Designing a minibinder against a Saprospira thioesterase domain-containing protein

The target is a thioesterase domain-containing protein from Saprospira.

Target sequence: MSKEKIAFVKAHEGQHIEGNISGLGAWLNAKILSVNEKTGMLQLEFEVRPDMLNPMSSLHGGAISAILDESMGMQLFVLSEDRAYYATSLQLDFVRAAFEGQKVIAQPELIRIGKRSANMRCLLLDQEGKVLAHGSSNYLQIPSS

Starting binder: FDLPNMSDEELEKLANSDDAQEIVKELIEEAKNASDKDKKKVRKKVIKVMLKHYKRLKKEGDTEAAKEVRKMGFKFMQSGN

Backbone model:
């Protein structure tokens, strides 16, 4: 199952993820920048838009939180078999500001995936590779119904 | 369709059909109704058909149909049914 998901996502490199099942995910409008064919590791690109800014005209901490959460969730979804997970924690640190018109790159990383739980972390970088933020999440498996 | 038992050759024929865009929609519905025992196998095959169909659409330059398959594919994979 994950091999097929990796192949499908790889075929869409350079494309925005169409068909997000959540409004927040659709609003974020992630682009698949790259997919490692062997590991399934993603790089996702987001554009900093005017409706993502805080009153100081930088990328809102809430938007950064959504970007990290979406990116870790997408990475976990690609690497999971048919199991679904829901996040039980999200922790993050803001390191550098990002501004309107910038492209920011999320690099989610699988720490561990098990039958009952998973752990993820993620970096958010600018186009020069400078760290803008980083975070981690823990997940529990959703029982099938 | 008899998705649980279809070979890769049969799946490729579905993906290359003139009706492949509609067949994908039917396969997604079949996967929703698959038994718990067959669900993983069926979903794997649906993803294979969607991928092969998508690649042909891209090669043929049918960007609108390709976009629709992209939407259906990501939605299907995220649904988990």
């Amino acid at each position: 199952m994950s091999k097929e998901k990796i192949a499908f996502v790889k075929a869409h490199e350079g494309q925005h993820i169409e068909g997000n099942i959540s409004g927040l995910g659709a609003w974020l409008n992630a682009k698949i920048l790259s997919v490692n064919e062997k590991t399934g590791m993603l790089q996702l690109e987001f554009e900093v838009r005017p409706d993502m800014l805080n009153p100081m005209s930088s990328l809102h901490g809430g938007a950064i939180s959504a970007i990290l959460d979406e990116s870790m969730g997408m990475q976990l979804f690609v690497l999971s078999e048919d199991r679904a997970y829901y996040a039980t924690s999200l922790q993050l640190d803001f390191v550098r500001a990002a501004f309107e018109g910038q492209k920011v790159i999320a690099q989610p990383e699988l720490i561990r995936i098990g039958k009952r739980s998973a752990n993820m972390r993620c970096l958010l970088l600018d186009q020069e590779g400078k760290v803008l933020a980083h975070g981690s999440s823990n997940y529990l498996q959703i029982p099938s119904s | 369709f008899d998705l649980p038992n279809m070979s890769d050759e049969e799946l490729e024929k579905l993906a290359n059909s003139d009706d492949a865009q509609e067949i994908v929609k039917e396969l997604i519905e079949e996967a929703k109704n698959a038994s718990d025992k067959d669900k993983k196998k069926v979903r794997k095959k649906v993803i294979k058909v969607m991928l092969k169909h998508y690649k042909r659409l891209k090669k043929e330059g049918d960007t609108e149909a390709a976009k629709e398959v992209r939407k259906m594919g990501f939605k299907f994979m995220q649904s988990g049914n």

Every structure and binding outcome described here comes from computation, and none from experiment.

What happens when the binder's third helix takes K44M/I47R? Computed binding goes down sharply. K44 formed a salt bridge with the target's E4, which methionine can only lie against. I47 also rested on E4, whereas arginine merely brushes it and the target's S2. Either loss could matter, and the starting binder remains the working design.

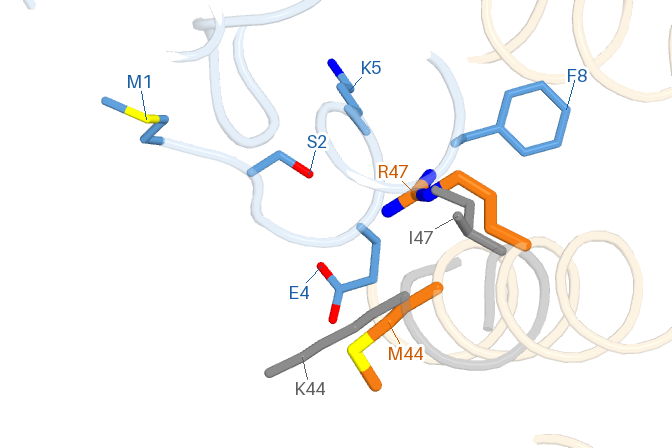
K44M/I47R near the target's E4, K5 and F8, with old side chains gray, new ones orange and target residues blue. Dashes in these pictures mark polar contacts in a single prediction; a bond that most other predictions lack is treated as absent in the text.

How does F74M/Q78E fare on the fourth helix? It comes out far behind in the prediction. The binder's F74 nestled among the target's F8, V9, H12, I17 and I32, and methionine gives these up to touch the target's M74. Glutamate at 78 keeps the target's F77 but loses I21. Reduced hydrophobic contact is a likely cause, though the two mutations cannot be separated.

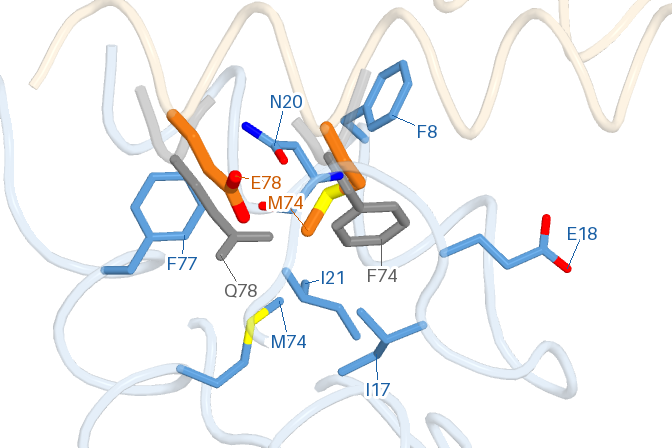
F74M/Q78E with the target's F8, I17, I21, M74 and F77.

What about R70V/K71S/Q78N? The predicted effect is strongly negative. The original side chains reached the target's H12 and Q15, E18, and I21 and F77, respectively. All the replacements are shorter and may fall short of those partners, but the variant has no reliable docked position in which to check.

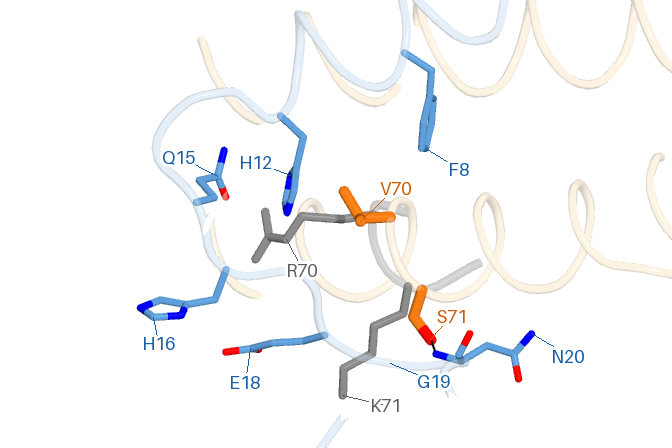
R70V/K71S beside the target's H12, Q15 and E18.

Does K55L make a difference? It is predicted to boost binding, and it joins the working design. Lysine and leucine alike only graze the target's A11, so the contacts do not explain the gain. Leucine favors helices and might steady this one.

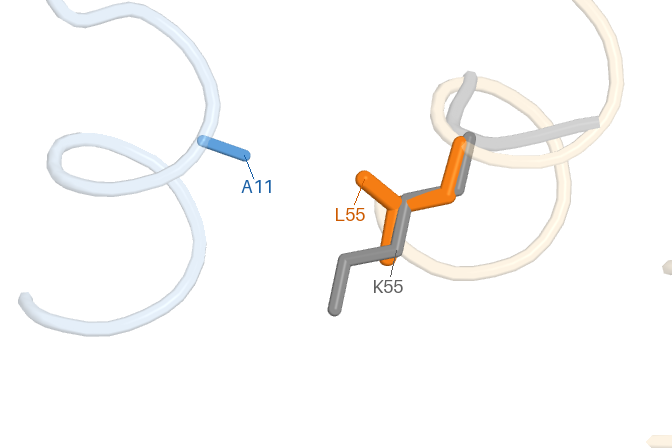
K55L next to the target's A11.

What does R70L do? Computed binding drops steeply. In the working design, R70 lies against the target's H12 and Q15, hydrogen-bonds to Q15 and forms a salt bridge with E18. Leucine touches the target's F8 and H12 but can make neither polar link, which suggests that nonpolar contact is a poor substitute here.

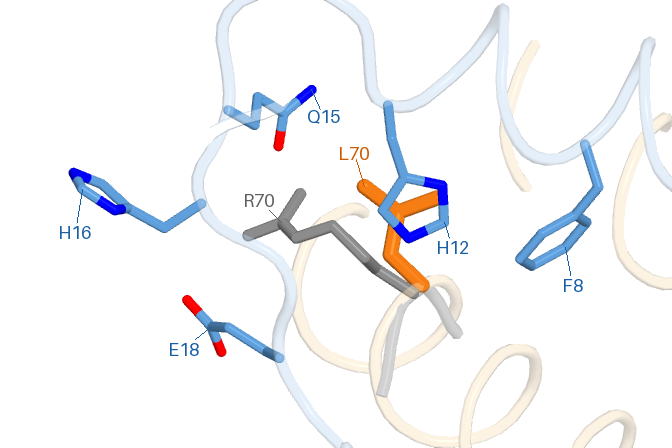
R70L among the target's F8, H12, Q15 and E18.

How does L51N compare? It is far inferior by the score. L51 sits against the target's A7 and F8. Asparagine keeps F8 and adds a hydrogen bond to the backbone of the target's E4, but lets go of A7. That bond probably cannot repay the cost of putting a polar amide on a hydrophobic patch.

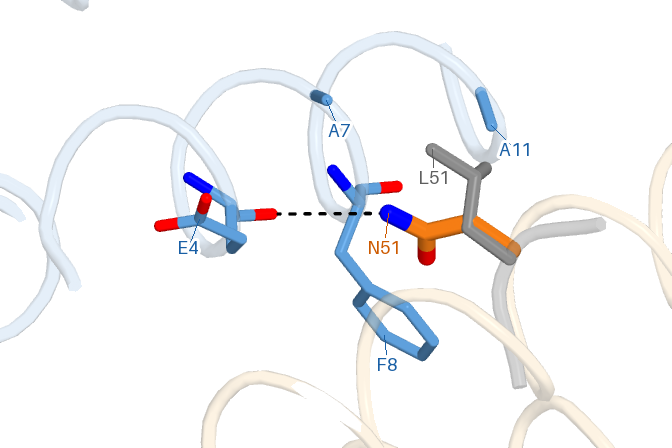
L51N with the target's E4, A7 and F8.

What follows from F74Y/N81L? The pair is predicted to diminish binding greatly. Tyrosine retains the target's F8 and I17 but loses V9, H12, G19 and I32. Leucine at 81 settles on the target's A84, which asparagine only skimmed. The lost ring contacts look the likelier cause, although this trial does not isolate them.

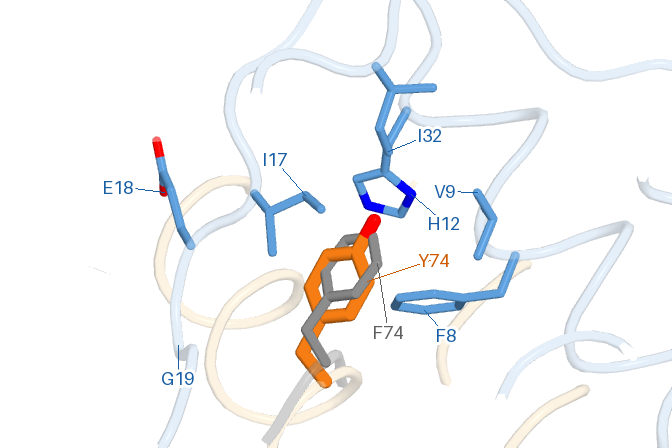
F74Y among the target's F8, V9, H12, I17 and I32.

Where does Y54Q leave the binder? It falls well behind in the prediction. Tyrosine covered the target's A11 and H12, while glutamine reaches only H12, and the binder's F74 also loses the target's I32. A broad ring seems to cover this part of the target's helix better than a slim polar chain.

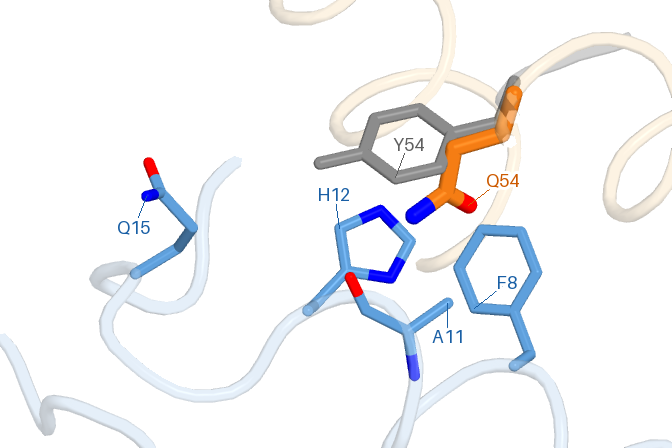
Y54Q beside the target's A11 and H12.

What is the effect of R43K/L51Y/N81S? Computed binding goes down a long way. Lysine at 43 keeps the contact with the target's M1, tyrosine at 51 adds the target's A11 to A7 and F8, and serine at 81 gives up what were only faint contacts. Nothing here clearly accounts for the drop, but touching more residues evidently need not help.

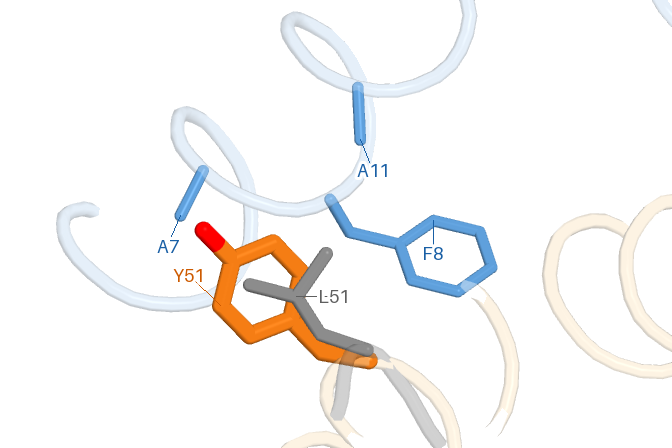
L51Y against the target's A7, F8 and A11.

How does the prediction respond to K75Y? It hardly moves, and the working design keeps its lysine. Both residues lie on the target's I21 and make a backbone-to-backbone hydrogen bond with its G19, which needs no particular side chain. The ring's added contact with G19 brings no clear benefit.

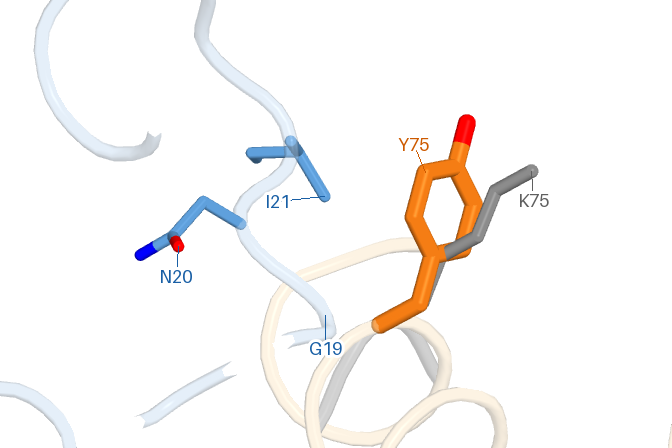
K75Y by the target's G19, N20 and I21.

What comes of F74I/M77F? The predicted effect is heavily negative. The ring at 74 is removed from its hydrophobic cluster, and a new one replaces the methionine that lay against the target's K5, F8 and F77. The shapes may suit neither site, but the model cannot place this variant with confidence, so that remains a guess.

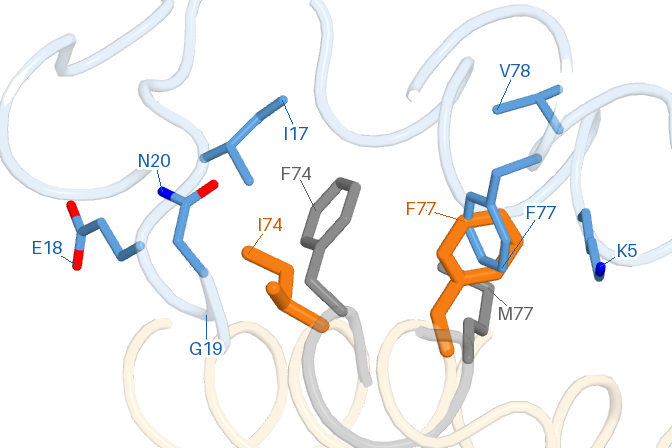
F74I/M77F laid onto the earlier design's pose, near the target's K5, I17 and F77.

How does R70Y perform? It is inferior by the score. Tyrosine leans on the target's F8, H12 and E18 without arginine's hydrogen bond or salt bridge. The binder's F74 also slips off the target's F8 and V9, so the ring may disturb its neighbor as well as sacrificing polar links.

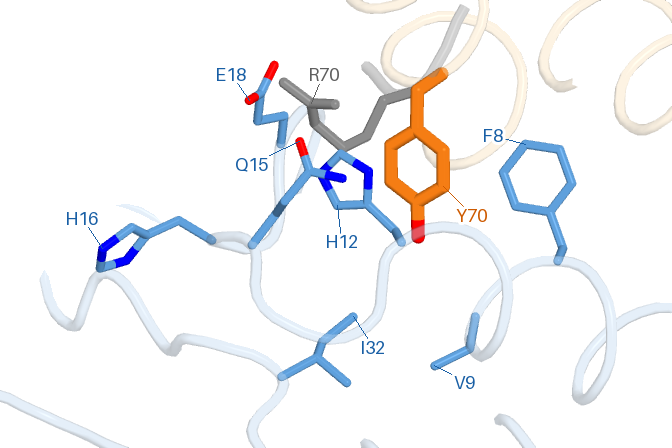
R70Y with the target's F8, H12, Q15 and E18.

And R70Q? Computed binding stays about level, so R70 remains. Glutamine loses the salt bridge, yet touches the target's H12 and E18 and hydrogen-bonds to the backbone of its H16. Taken with leucine and tyrosine, this suggests that a flexible side chain hydrogen-bonding to this target loop matters more than positive charge.

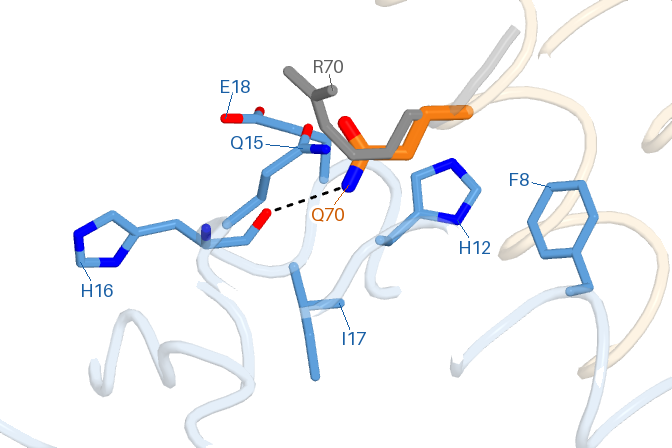
R70Q beside the target's H12, Q15, H16 and E18.

What does F74Y do alone? It comes out far behind in the prediction. Tyrosine holds the target's F8, V9 and I17 and picks up E18, but loses H12, G19 and I32. The binder's R70 also loses its hydrogen bond to the target's Q15. A single added hydroxyl is enough for this, probably because the snug, largely nonpolar site cannot accommodate it without shifting the ring.

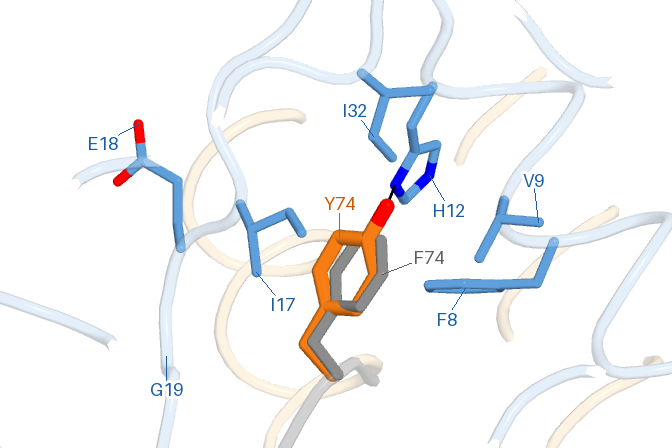
F74Y with the target's F8, V9, H12, I17, E18 and I32.

What happens with L51R/K58L/K75Y? The set is predicted to diminish binding severely, and no dependable binding arrangement emerges. K75Y was neutral alone, and K58 scarcely reached the target's A11. That casts suspicion, without proof, on the charged arginine introduced where leucine met the target's A7 and F8.

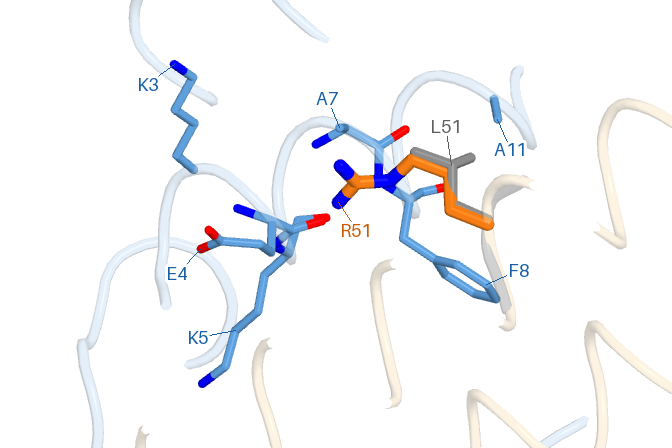
L51R laid onto the earlier design's pose, near the target's E4, A7 and F8.

How does V24A/K67R turn out? Computed binding falls substantially. Arginine preserves lysine's salt bridge to the target's E18, and position 24 has no lasting target contact before or after. The interface offers no explanation, though a smaller residue at 24 might loosen the binder's own fold.

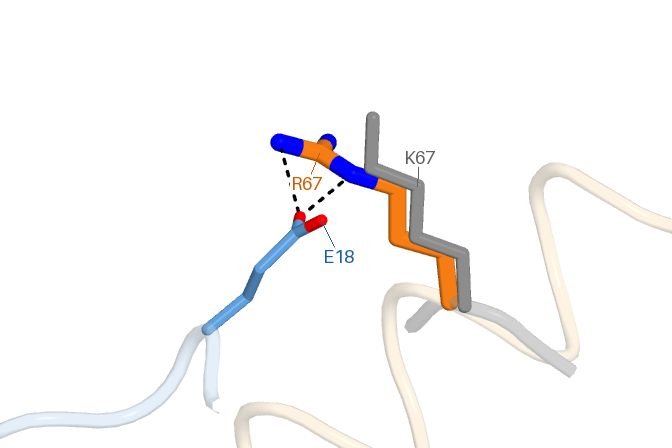
K67R next to the target's E18.

What does Q21A/M77I bring? It is superior by the score, and both mutations enter the working design. Binder position 21 stays clear of the target, while isoleucine meets the same target residues as methionine: K5, F8 and F77. Nearby, the binder's I47, K75 and Q78 gain the target's K5, G19 and M74, respectively. The stiffer, branched side chain may seat the helix better, but Q21A could also contribute.

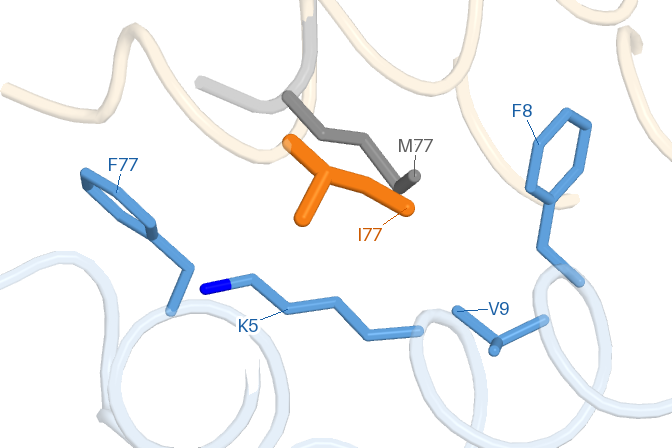
M77I among the target's K5, F8, V9 and F77.

How does K40S/K75Q/G80P fare? The predicted effect is positive, and all three are carried forward. Serine gives up a salt bridge to the target's E81. Glutamine still lies on the target's G19 and I21, though the backbone hydrogen bond goes. Where glycine barely reached the target's D82, proline rests against F77, D82, R83 and A84. This new contact and a stiffer binder tail plausibly outweigh the losses, but no mutation can be credited alone.

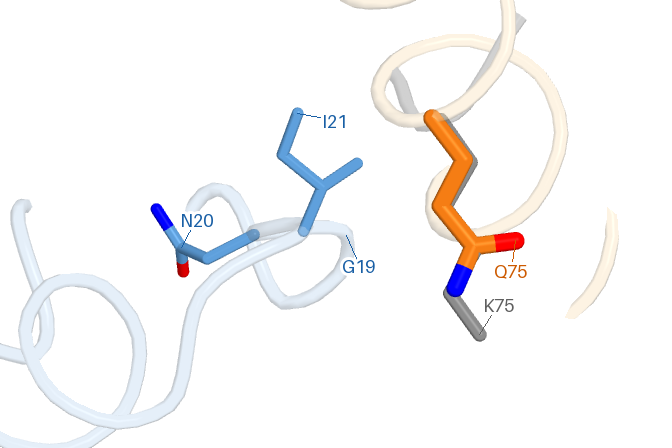
K75Q by the target's G19, N20 and I21.

Does S79T change anything? Predicted binding is essentially unchanged, so serine stays. Threonine's extra methyl makes fuller contact with the target's I21, while the binder's I47 loses the target's F8, and the two changes may offset each other.

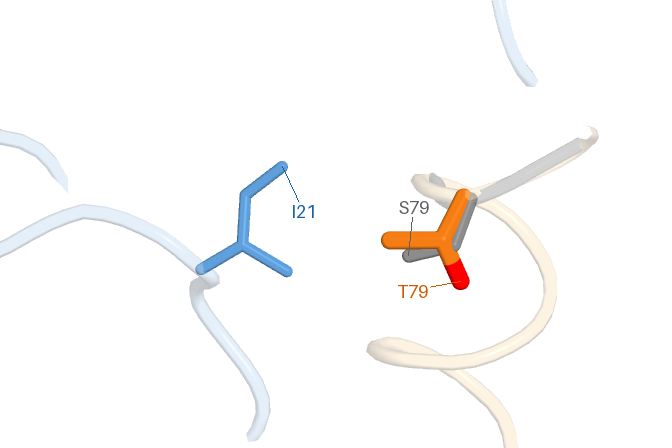
S79T beside the target's I21.

The best design carries Q21A/K40S/K55L/K75Q/M77I/G80P. It comes out far ahead of the starting binder in the prediction, with a confidently modelled interface.

Final binder: FDLPNMSDEELEKLANSDDAAEIVKELIEEAKNASDKDKSKVRKKVIKVMLKHYLRLKKEGDTEAAKEVRKMGFQFIQSPN

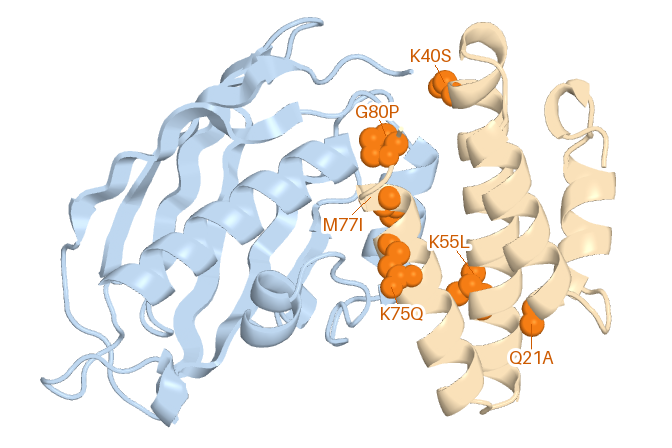
The final complex, with the target pale blue, the binder pale orange and side chains that differ from the start as orange spheres.

The predictions favor a binder whose third and fourth helices cover the hydrophobic surface around the target's F8. They prefer phenylalanine at binder position 74, among the target's F8, V9, H12, I17 and I32. Around it they favor leucine at 51 against A7 and F8, tyrosine at 54 over A11 and H12, and leucine at 55 on the fringe. Isoleucine at 77 and proline at 80, both touching the target's F77, belong to the best design, although each arrived with other mutations.

At the polar edge, the predictions favor a flexible hydrogen-bonding residue at 70, either arginine or glutamine, facing the target's Q15 to E18 loop. The best design also keeps K44 and I47 by the target's E4, K67 and K71 by E18, and Q78 across I21 and F77, though none was tested alone. Positions 75 and 79 appear more tolerant. The changes to avoid, by these predictions, are adding a hydroxyl at 74, putting a polar residue at 51, removing the ring at 54, and placing leucine or tyrosine at 70.